The target is a DUF2867 domain-containing protein from Pseudomonadota.

Target sequence: MHGYQRIEQSDLPPASRLSPSYGRADFADAFSVALPDAACGDAEVLARHVFTKQPAWIALLLRCRDTLVQPFGLKRTVDLEADGDDRISLFRVFERHADEIVLGEDDSHLDFRVSVLVQPSSRGQPRRLTVTTLVFYRRALGRAYIALIAPFHRAVVRASLQRAQQHGWPDASRRAADTE

Starting binder sequence: GSSIHVFYQNFRAFADLVDALYEVRRRLRRSRGSSGRRRRRLRREARRVRAAMRALLALMRLAVAREEAQ

Backbone model:
Amino acid sequence: MHGYQRIEQSDLPPASRLSPSYGRADFADAFSVALPDAACGDAEVLARHVFTKQPAWIALLLRCRDTLVQPFGLKRTVDLEADGDDRISLFRVFERHADEIVLGEDDSHLDFRVSVLVQPSSRGQPRRLTVTTLVFYRRALGRAYIALIAPFHRAVVRASLQRAQQHGWPDASRRAADTE
Amino acid sequence: GSSIHVFYQNFRAFADLVDALYEVRRRLRRSRGSSGRRRRRLRREARRVRAAMRALLALMRLAVAREEAQ
């Protein structure tokens, strides 16, 4: 297991542009992993790397879920992917910075934000990539449901970061316009 | 495909199924005095919605178990 870094659940990073909202979030967590020195430091490049490469078993679960909801007239994954807004994967881009990108969606049940933040190196410590999730309930159901699926959310975020690391991080010469 | 939208998509699907179940239960309450055929059809629909909710939760639990095994 040479070269792989541990993916850790961490405190919410104070440096995130989401930090003014931490106190009012109904659900919040963060996961981080150390970046190798050669890795790109551009948050958008890293976010696209994390969010556009997923294990085949997650893709299978999404197809099963789409089949379950089809008879009830609920939106499928492909219906959401057809949206033409400024998006990474299916999420709207709310803020774009060199060291942080904030994604999310506003919905009748809840609003959520996901931050991908590159935290600078400090003495003896590598840069870290931190994915922070905030959820704001619109309805009482959202609170109960989030508690029910929080382990699933944690598993998905961990798997996404591990998969991204296993594929190798984009190198420092990579620019956001070059990714796709 | 994206890994993080899986959480959002499953939340939406589950919330919409709960709304559907609430509506079917409402219609059952309002159908007191209706034909047995109509009431039986509504009960069957409620059973289908609950089955879909259970299947969705099982898929999510499978994903958690797979991640924990790694």
């Amino acid at each position: 297991m040479h070269g792989y870094q541990r993916i850790e659940q961490s405190d919410l990073p104070p440096a995130s542009r989401l930090s003014p909202s931490y106190g009012r979030a109904d659900f919040a967590d963060a996961f981080s992993v150390a970046l190798p020195d050669a890795a790109c430091g551009d948050a958008e490049v890293l976010a696209r790397h994390v969010f556009t490469k997923q294990p085949a078993w997650i893709a299978l679960l999404l197809r099963c879920r789409d089949t379950l909801v089809q008879p009830f007239g609920l939106k499928r994954t492909v219906d959401l992917e057809a949206d033409g807004d400024d998006r990474i994967s299916l999420f709207r881009v709310f803020e774009r910075h060199a060291d942080e990108i904030v994604l999310g969606e506003d919905d009748s049940h809840l609003d959520f934000r996901v931050s991908v933040l590159v935290q600078p190196s400090s003495r003896g410590q590598p840069r870290r990539l931190t994915v922070t999730t905030l959820v704001f309930y619109r309805r009482a159901l959202g609170r109960a449901y989030i508690a029910l699926i929080a382990p699933f959310h944690r598993a998905v975020v961990r798997a996404s970061l591990q998969r991204a690391q296993q594929h190798g991080w984009p190198d420092a010469s990579r620019r956001a316009a070059d990714t796709e | 495909g994206s890994s993080i939208h899986v959480f959002y998509q499953n939340f939406r699907a589950f919330a919409d199924l709960v709304d559907a179940l609430y509506e079917v239960r409402r219609r059952l309450r309002r159908s007191r005095g209706s034909s047995g055929r109509r009431r039986r059809r509504l009960r069957r629909e409620a059973r289908r919605v609950r089955a879909a909710m259970r299947a969705l939760l099982a898929l999510m639990r499978l994903a958690v178990a797979r991640e924990e095994a790694q």

The structures and binding effects described here are model predictions, and experiments might show otherwise.

## Trial 1: A52R/E67R

A52R/E67R is likely a setback. Both edits add positive charge to the binder's second helix, but neither the variant nor the starting design settles into a reliable pose, so contacts cannot explain the loss. The starting design remains the current lead.

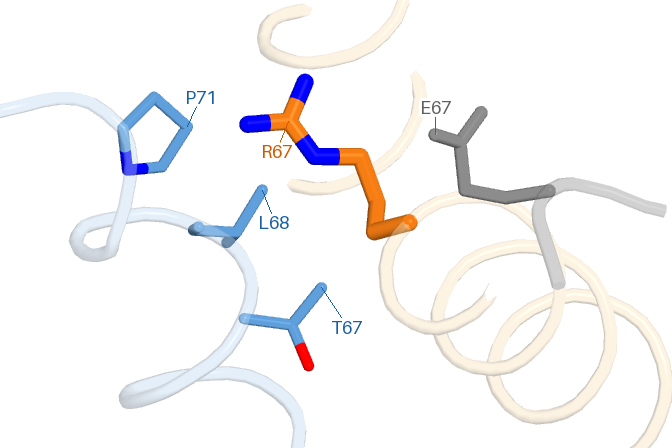
E67R near target Thr67, Leu68 and Pro71, with the old binder laid onto the new pose; old side chains are gray, new ones orange and target residues blue. In every panel, a dashed line is a polar contact in that particular model; a bond that most other predictions lack is treated as absent in the text.

## Trial 2: A15N/E67I

From what the model says, A15N/E67I likely has little effect on binding. The first helix gains an amide and the second trades an acid for a hydrocarbon. The pose stays uncertain, and the pair is left behind.

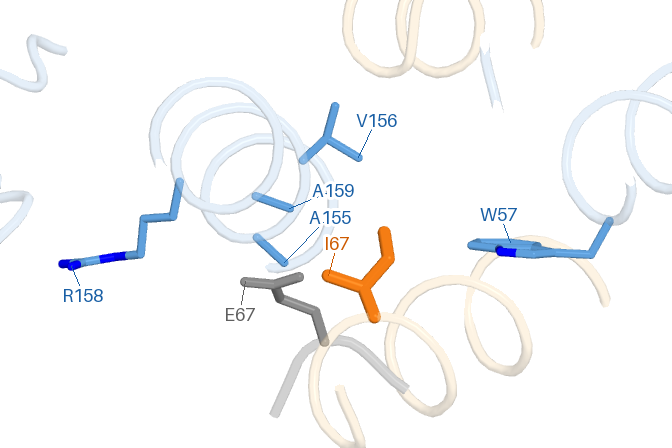
E67I with target Trp57, Ala155, Val156, Arg158 and Ala159.

## Trial 3: F11Y/L59K

With F11Y/L59K, the modelled complex seems more loosely bound. Each helix has a hydrophobic side chain made more polar, which could discourage burial, though no dependable pose supports that reading. Both edits are dropped.

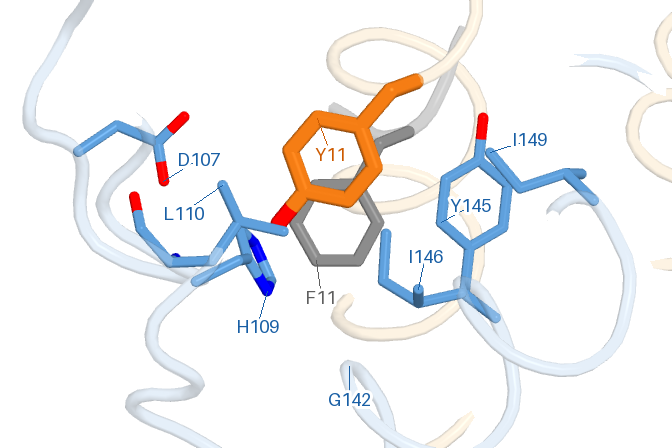
F11Y with target Leu110, Tyr145, Ile146 and Ile149.

## Trial 4: A55E/L59I/R66A

The A55E/L59I/R66A form is predicted to grip the target about as tightly as the current lead. The second helix becomes less positive and keeps a hydrophobe at position 59. Its placement remains unresolved, and nothing is kept.

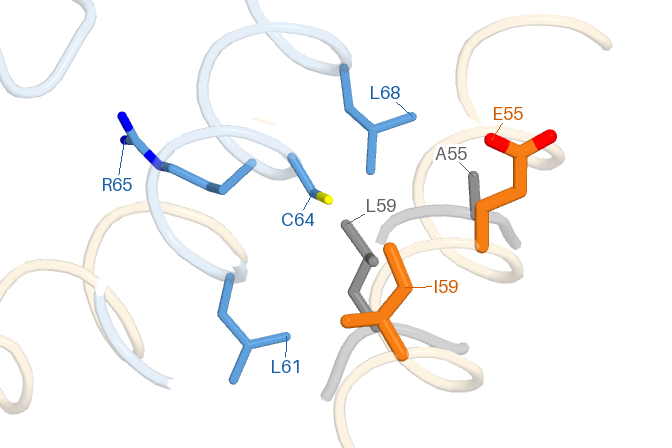
L59I and A55E with target Leu61, Cys64, Arg65 and Leu68.

## Trial 5: G1H/H5S/Q9E

Against the current lead, G1H/H5S/Q9E is predicted to leave binding roughly unchanged. These polar replacements at and near the binder's N-terminus yield no clear docking arrangement and are set aside.

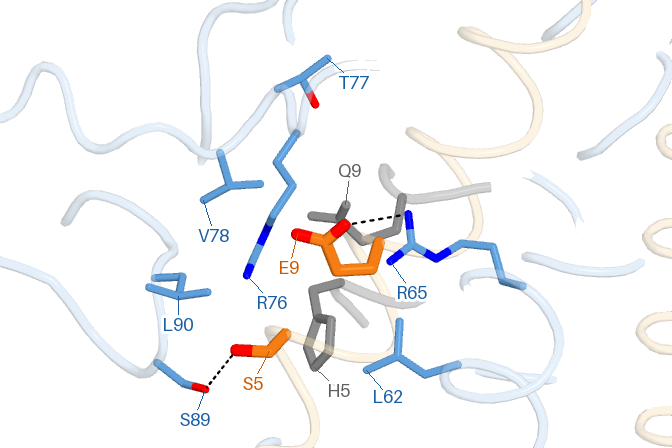
Q9E and H5S with target Leu62, Arg65, Thr77, Ser89 and Leu90.

## Trial 6: I4Y/A55L

The I4Y/A55L variant, modelled with the target, is seemingly little different as a binder. A larger side chain on each helix offers more surface to bury, yet the pose is still doubtful. The current lead stands.

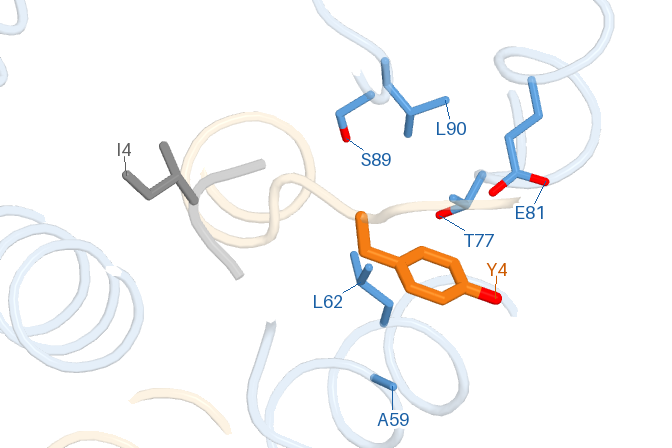
I4Y near target Leu62, Glu81, Ser89 and Leu90, with the old binder laid onto the new pose.

## Trial 7: H5E/Y8K/L17H

H5E/Y8K/L17H is likely a step backward. The first helix gives up aromatic and aliphatic surface for charged or polar groups. Lost packing is a possible cause, but there are no trustworthy contacts to check, and the edits are discarded.

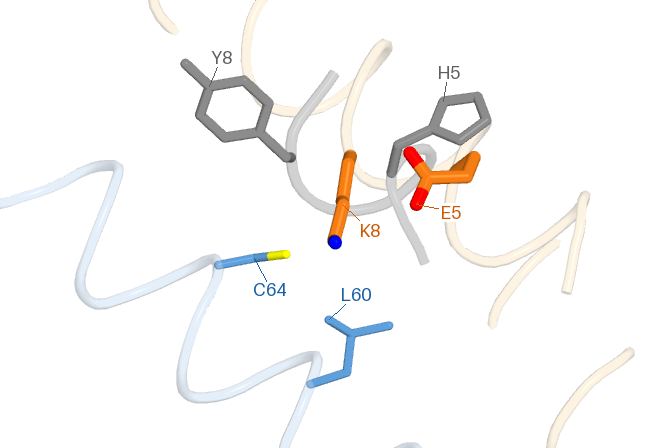
Y8K and H5E near target Leu60 and Cys64, with the old binder laid onto the new pose.

## Trial 8: L17I/A63K/E67N

By the model's account, L17I/A63K/E67N likely diminishes binding. The first helix takes a beta-branched residue, generally less suited to helices than leucine, while the second grows more positive. With the pose unsettled, the cause stays open. None is retained.

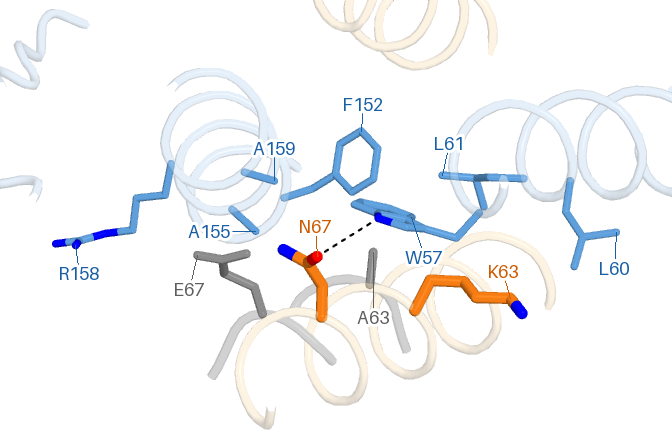
E67N and A63K with target Trp57, Leu60, Leu61 and Phe152.

## Trial 9: V6K/D16K

With V6K/D16K, the predicted complex seems less tightly bound. Lysines replace a small hydrophobe and an acid on the first helix, again without a credible pose to explain the result. The starting design is still the current lead.

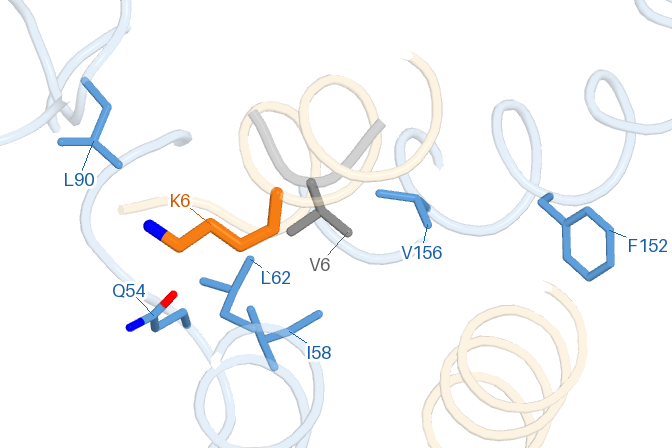
V6K with target Gln54, Ile58, Leu62 and Leu90.

## Trial 10: Q9Y/R12Q

The Q9Y/R12Q form is predicted to grip the target far more tightly. A well-defined pose now appears. On the binder's first helix, Tyr9 lies against target Arg65, Thr77, Leu80, Leu90 and Phe91, and its backbone forms a hydrogen bond to Arg65. One turn along, binder Gln12 meets target Asp107 and hydrogen-bonds to it.

An aromatic ring plausibly fills this largely nonpolar site better than glutamine, or the glutamate of trial 5. The neutral amide at position 12 can pair with an acid without the cost of burying another charge. Neither edit is tested alone, so they share the credit as the variant becomes the current lead.

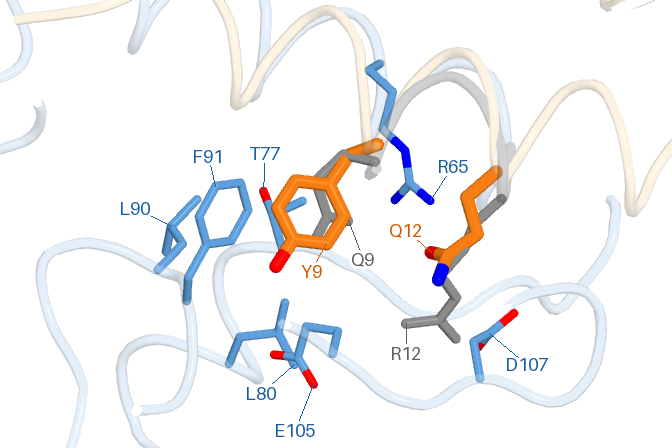
Q9Y and R12Q with target Arg65, Thr77, Leu80, Leu90, Phe91 and Asp107.

## Trial 11: G1H/V49L/E67A

Compared with the current lead, G1H/V49L/E67A is predicted to make a poorer binder. At the binder's N-terminus, Gly1 had a backbone hydrogen bond to target Arg163. His1 instead rests on target Ala59, Leu62 and Leu90 and hydrogen-bonds to Glu81 and Ser89. Binder Leu49 meets target Phe72, as valine did.

On the second helix, Glu67 had packed against target Trp57 and formed a salt bridge with Arg163, whereas Ala67 only grazes Trp57 and Ala159. Losing that charge pair is a plausible cause, although the edits are not separated. All are dropped.

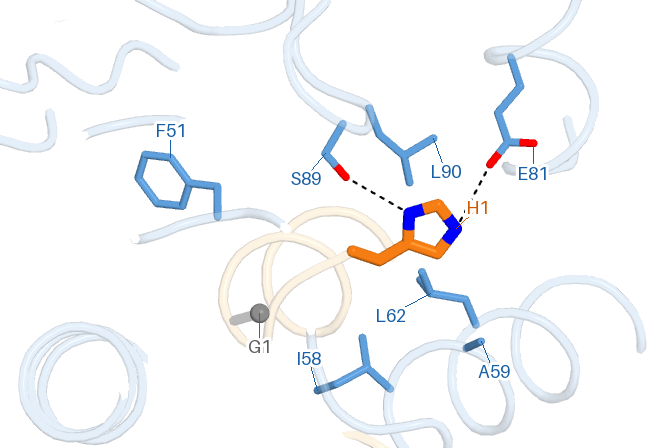
G1H with target Ala59, Leu62, Glu81, Ser89 and Leu90, with the old binder laid onto the new pose.

## Trial 12: G1H/I4L/Y8M

Modelled with the target, the G1H/I4L/Y8M variant is seemingly a stronger binder. Binder His1 trades glycine's bond to target Arg163 for packing on Leu62 and Leu90. In the first helix, Leu4 keeps isoleucine's contacts with target Phe51 and Phe91 and also reaches Val114 and Val156. Met8 retains tyrosine's contacts with target Phe91 and Phe112, leaves Glu105 and Leu110, and gains Thr133.

Binder Tyr9 now reaches target Phe112 too, while hydrogen bonds from binder His5 and Gln12 disappear. Leucine and flexible methionine may fit this hydrophobic surface well enough to outweigh those losses. Since G1H also appears in neutral and losing variants, its own contribution is unclear. All the edits enter the current lead.

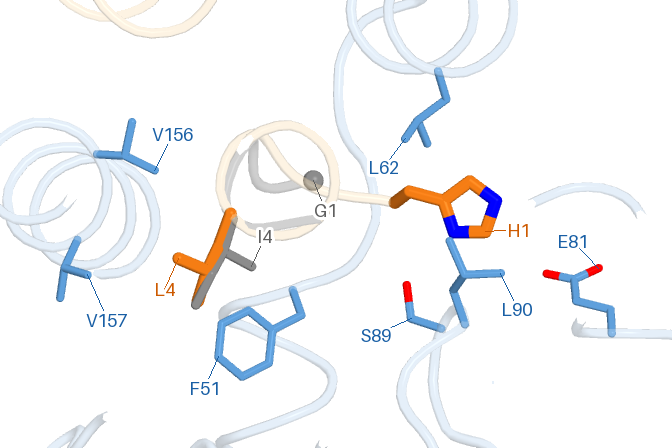
G1H and I4L with target Phe51, Leu62, Leu90 and Val156, with the old binder laid onto the new pose.

## Trial 13: H1R/F11L/L56Y

H1R/F11L/L56Y is likely a major setback. The pose becomes unreliable. In the current lead, binder Phe11 sits among target Leu110, Val135, Tyr137, Leu141 and Ile149, a pocket that leucine may underfill. Arg1 also brings charge to a position beside target Leu62 and Leu90, and Tyr56 adds bulk where leucine only brushed target Arg65, Leu68 and Val69. Any of these could contribute, and none is kept.

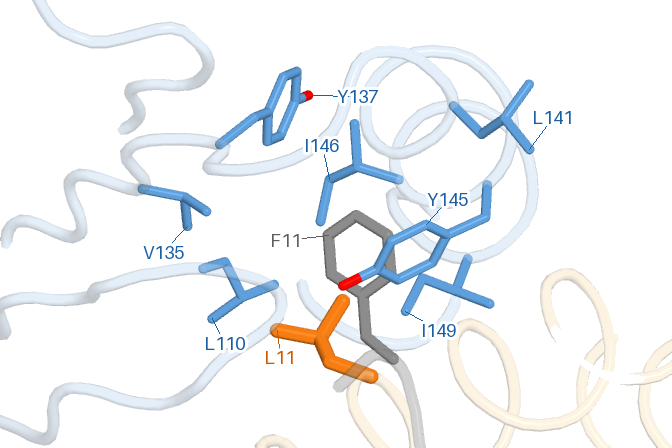
F11L with target Leu110, Val135, Tyr137, Leu141 and Ile149.

## Trial 14: H1L/D19L/E67F

From what the model says, H1L/D19L/E67F likely diminishes binding sharply. No dependable pose survives. Binder Asp19 had a hydrogen bond to target His109 and a salt bridge with Arg139, and binder Glu67 had its salt bridge with target Arg163. Leucine and phenylalanine can supply neither interaction, which suggests these sites need charge pairing more than added hydrophobic surface. The share due to replacing binder His1 is unknown. The current lead stands.

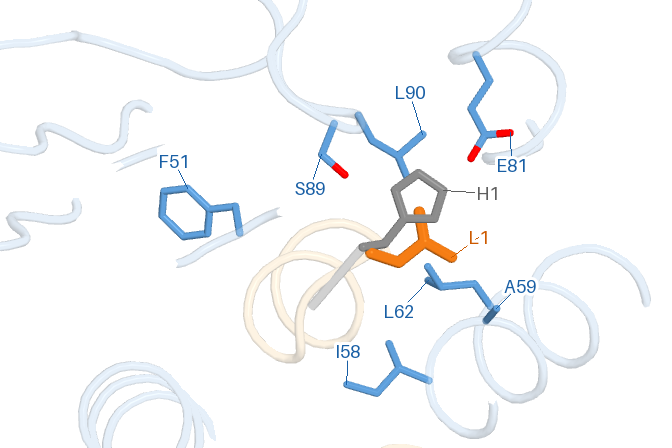
H1L with target Phe51, Ile58, Leu62, Glu81 and Leu90.

## Trial 15: V6A/A15V

With V6A/A15V, the modelled complex seems much more loosely bound. Binder Val6 had packed on target Ile58, Leu61 and Leu62, and the shorter alanine no longer reaches Ile58. Farther along the first helix, Val15 keeps alanine's contact with target Leu110 and adds Tyr137, while binder Phe11 loses target Val135. A gap at position 6 could be costly, but these modest shifts do not fully explain so large a drop. The pair is rejected.

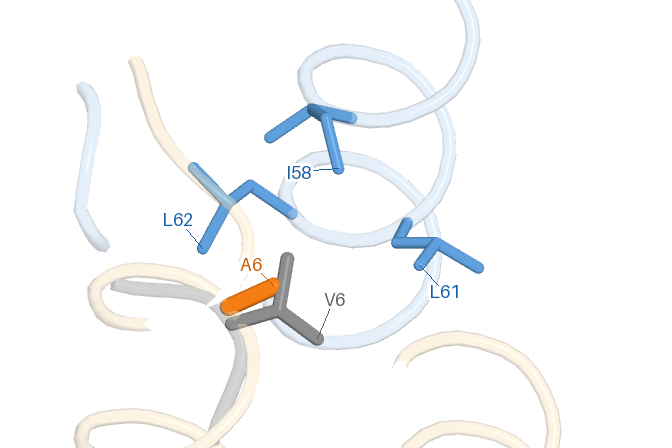
V6A with target Ile58, Leu61 and Leu62.

## Trial 16: A15V/A20Q

The A15V/A20Q form is predicted to grip the target more tightly. Binder Val15 now touches target His109 as well as Leu110. Near the end of the first helix, Ala20 had no lasting contact, whereas the longer, polar Gln20 hydrogen-bonds to the backbone of target Phe72.

That bond may help secure the helix end, though the pair shares the credit. Val15 is tolerated here, which points toward V6A as the main liability in trial 15 without proving it. Both edits are kept.

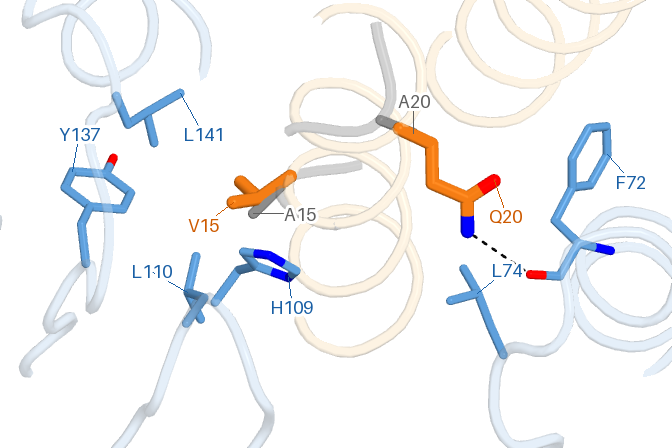
A15V and A20Q with target Phe72, Leu74, His109 and Leu110.

## What the predictions favor

The best design carries G1H/I4L/Y8M/Q9Y/R12Q/A15V/A20Q. It has a confidently modelled interface and is predicted to bind far better than the start.

Final binder sequence: HSSLHVFMYNFQAFVDLVDQLYEVRRRLRRSRGSSGRRRRRLRREARRVRAAMRALLALMRLAVAREEAQ

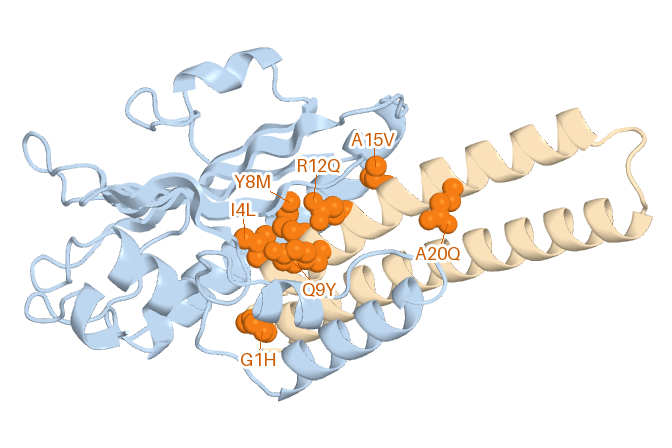
The whole final complex, with the target pale blue, the binder pale orange and side chains that differ from the start as orange spheres.

The predictions favor a first helix with a well-filled hydrophobic face. Binder positions 4, 6 and 8 suit nonpolar chains: Leu4 against target Phe51 and Phe91, Val6 against Ile58, Leu61 and Leu62, and Met8 against Phe112. Aromatic rings suit position 9, by target Leu90 and Phe91, and position 11, by Leu110, Tyr137 and Ile149. The untested binder Phe7 packs on target Phe152 and Val156, and a small hydrophobe at position 15 covers target Leu110.

Around this core, the models favor polar partners: binder His1 for target Glu81 and Ser89, Gln12 for the backbone of Glu105 and Leu110, Asp19 for His109, and Gln20 for the backbone of Phe72. The second helix adds packing on target Leu68, Phe72 and Phe152, with an acid at binder position 67 facing target Arg163.

The changes to avoid are shrinking binder Val6 or Phe11, putting charge into the hydrophobic face, and replacing Asp19 or Glu67 with nonpolar residues once the binder is seated. Each caution is an inference from variants carrying several edits.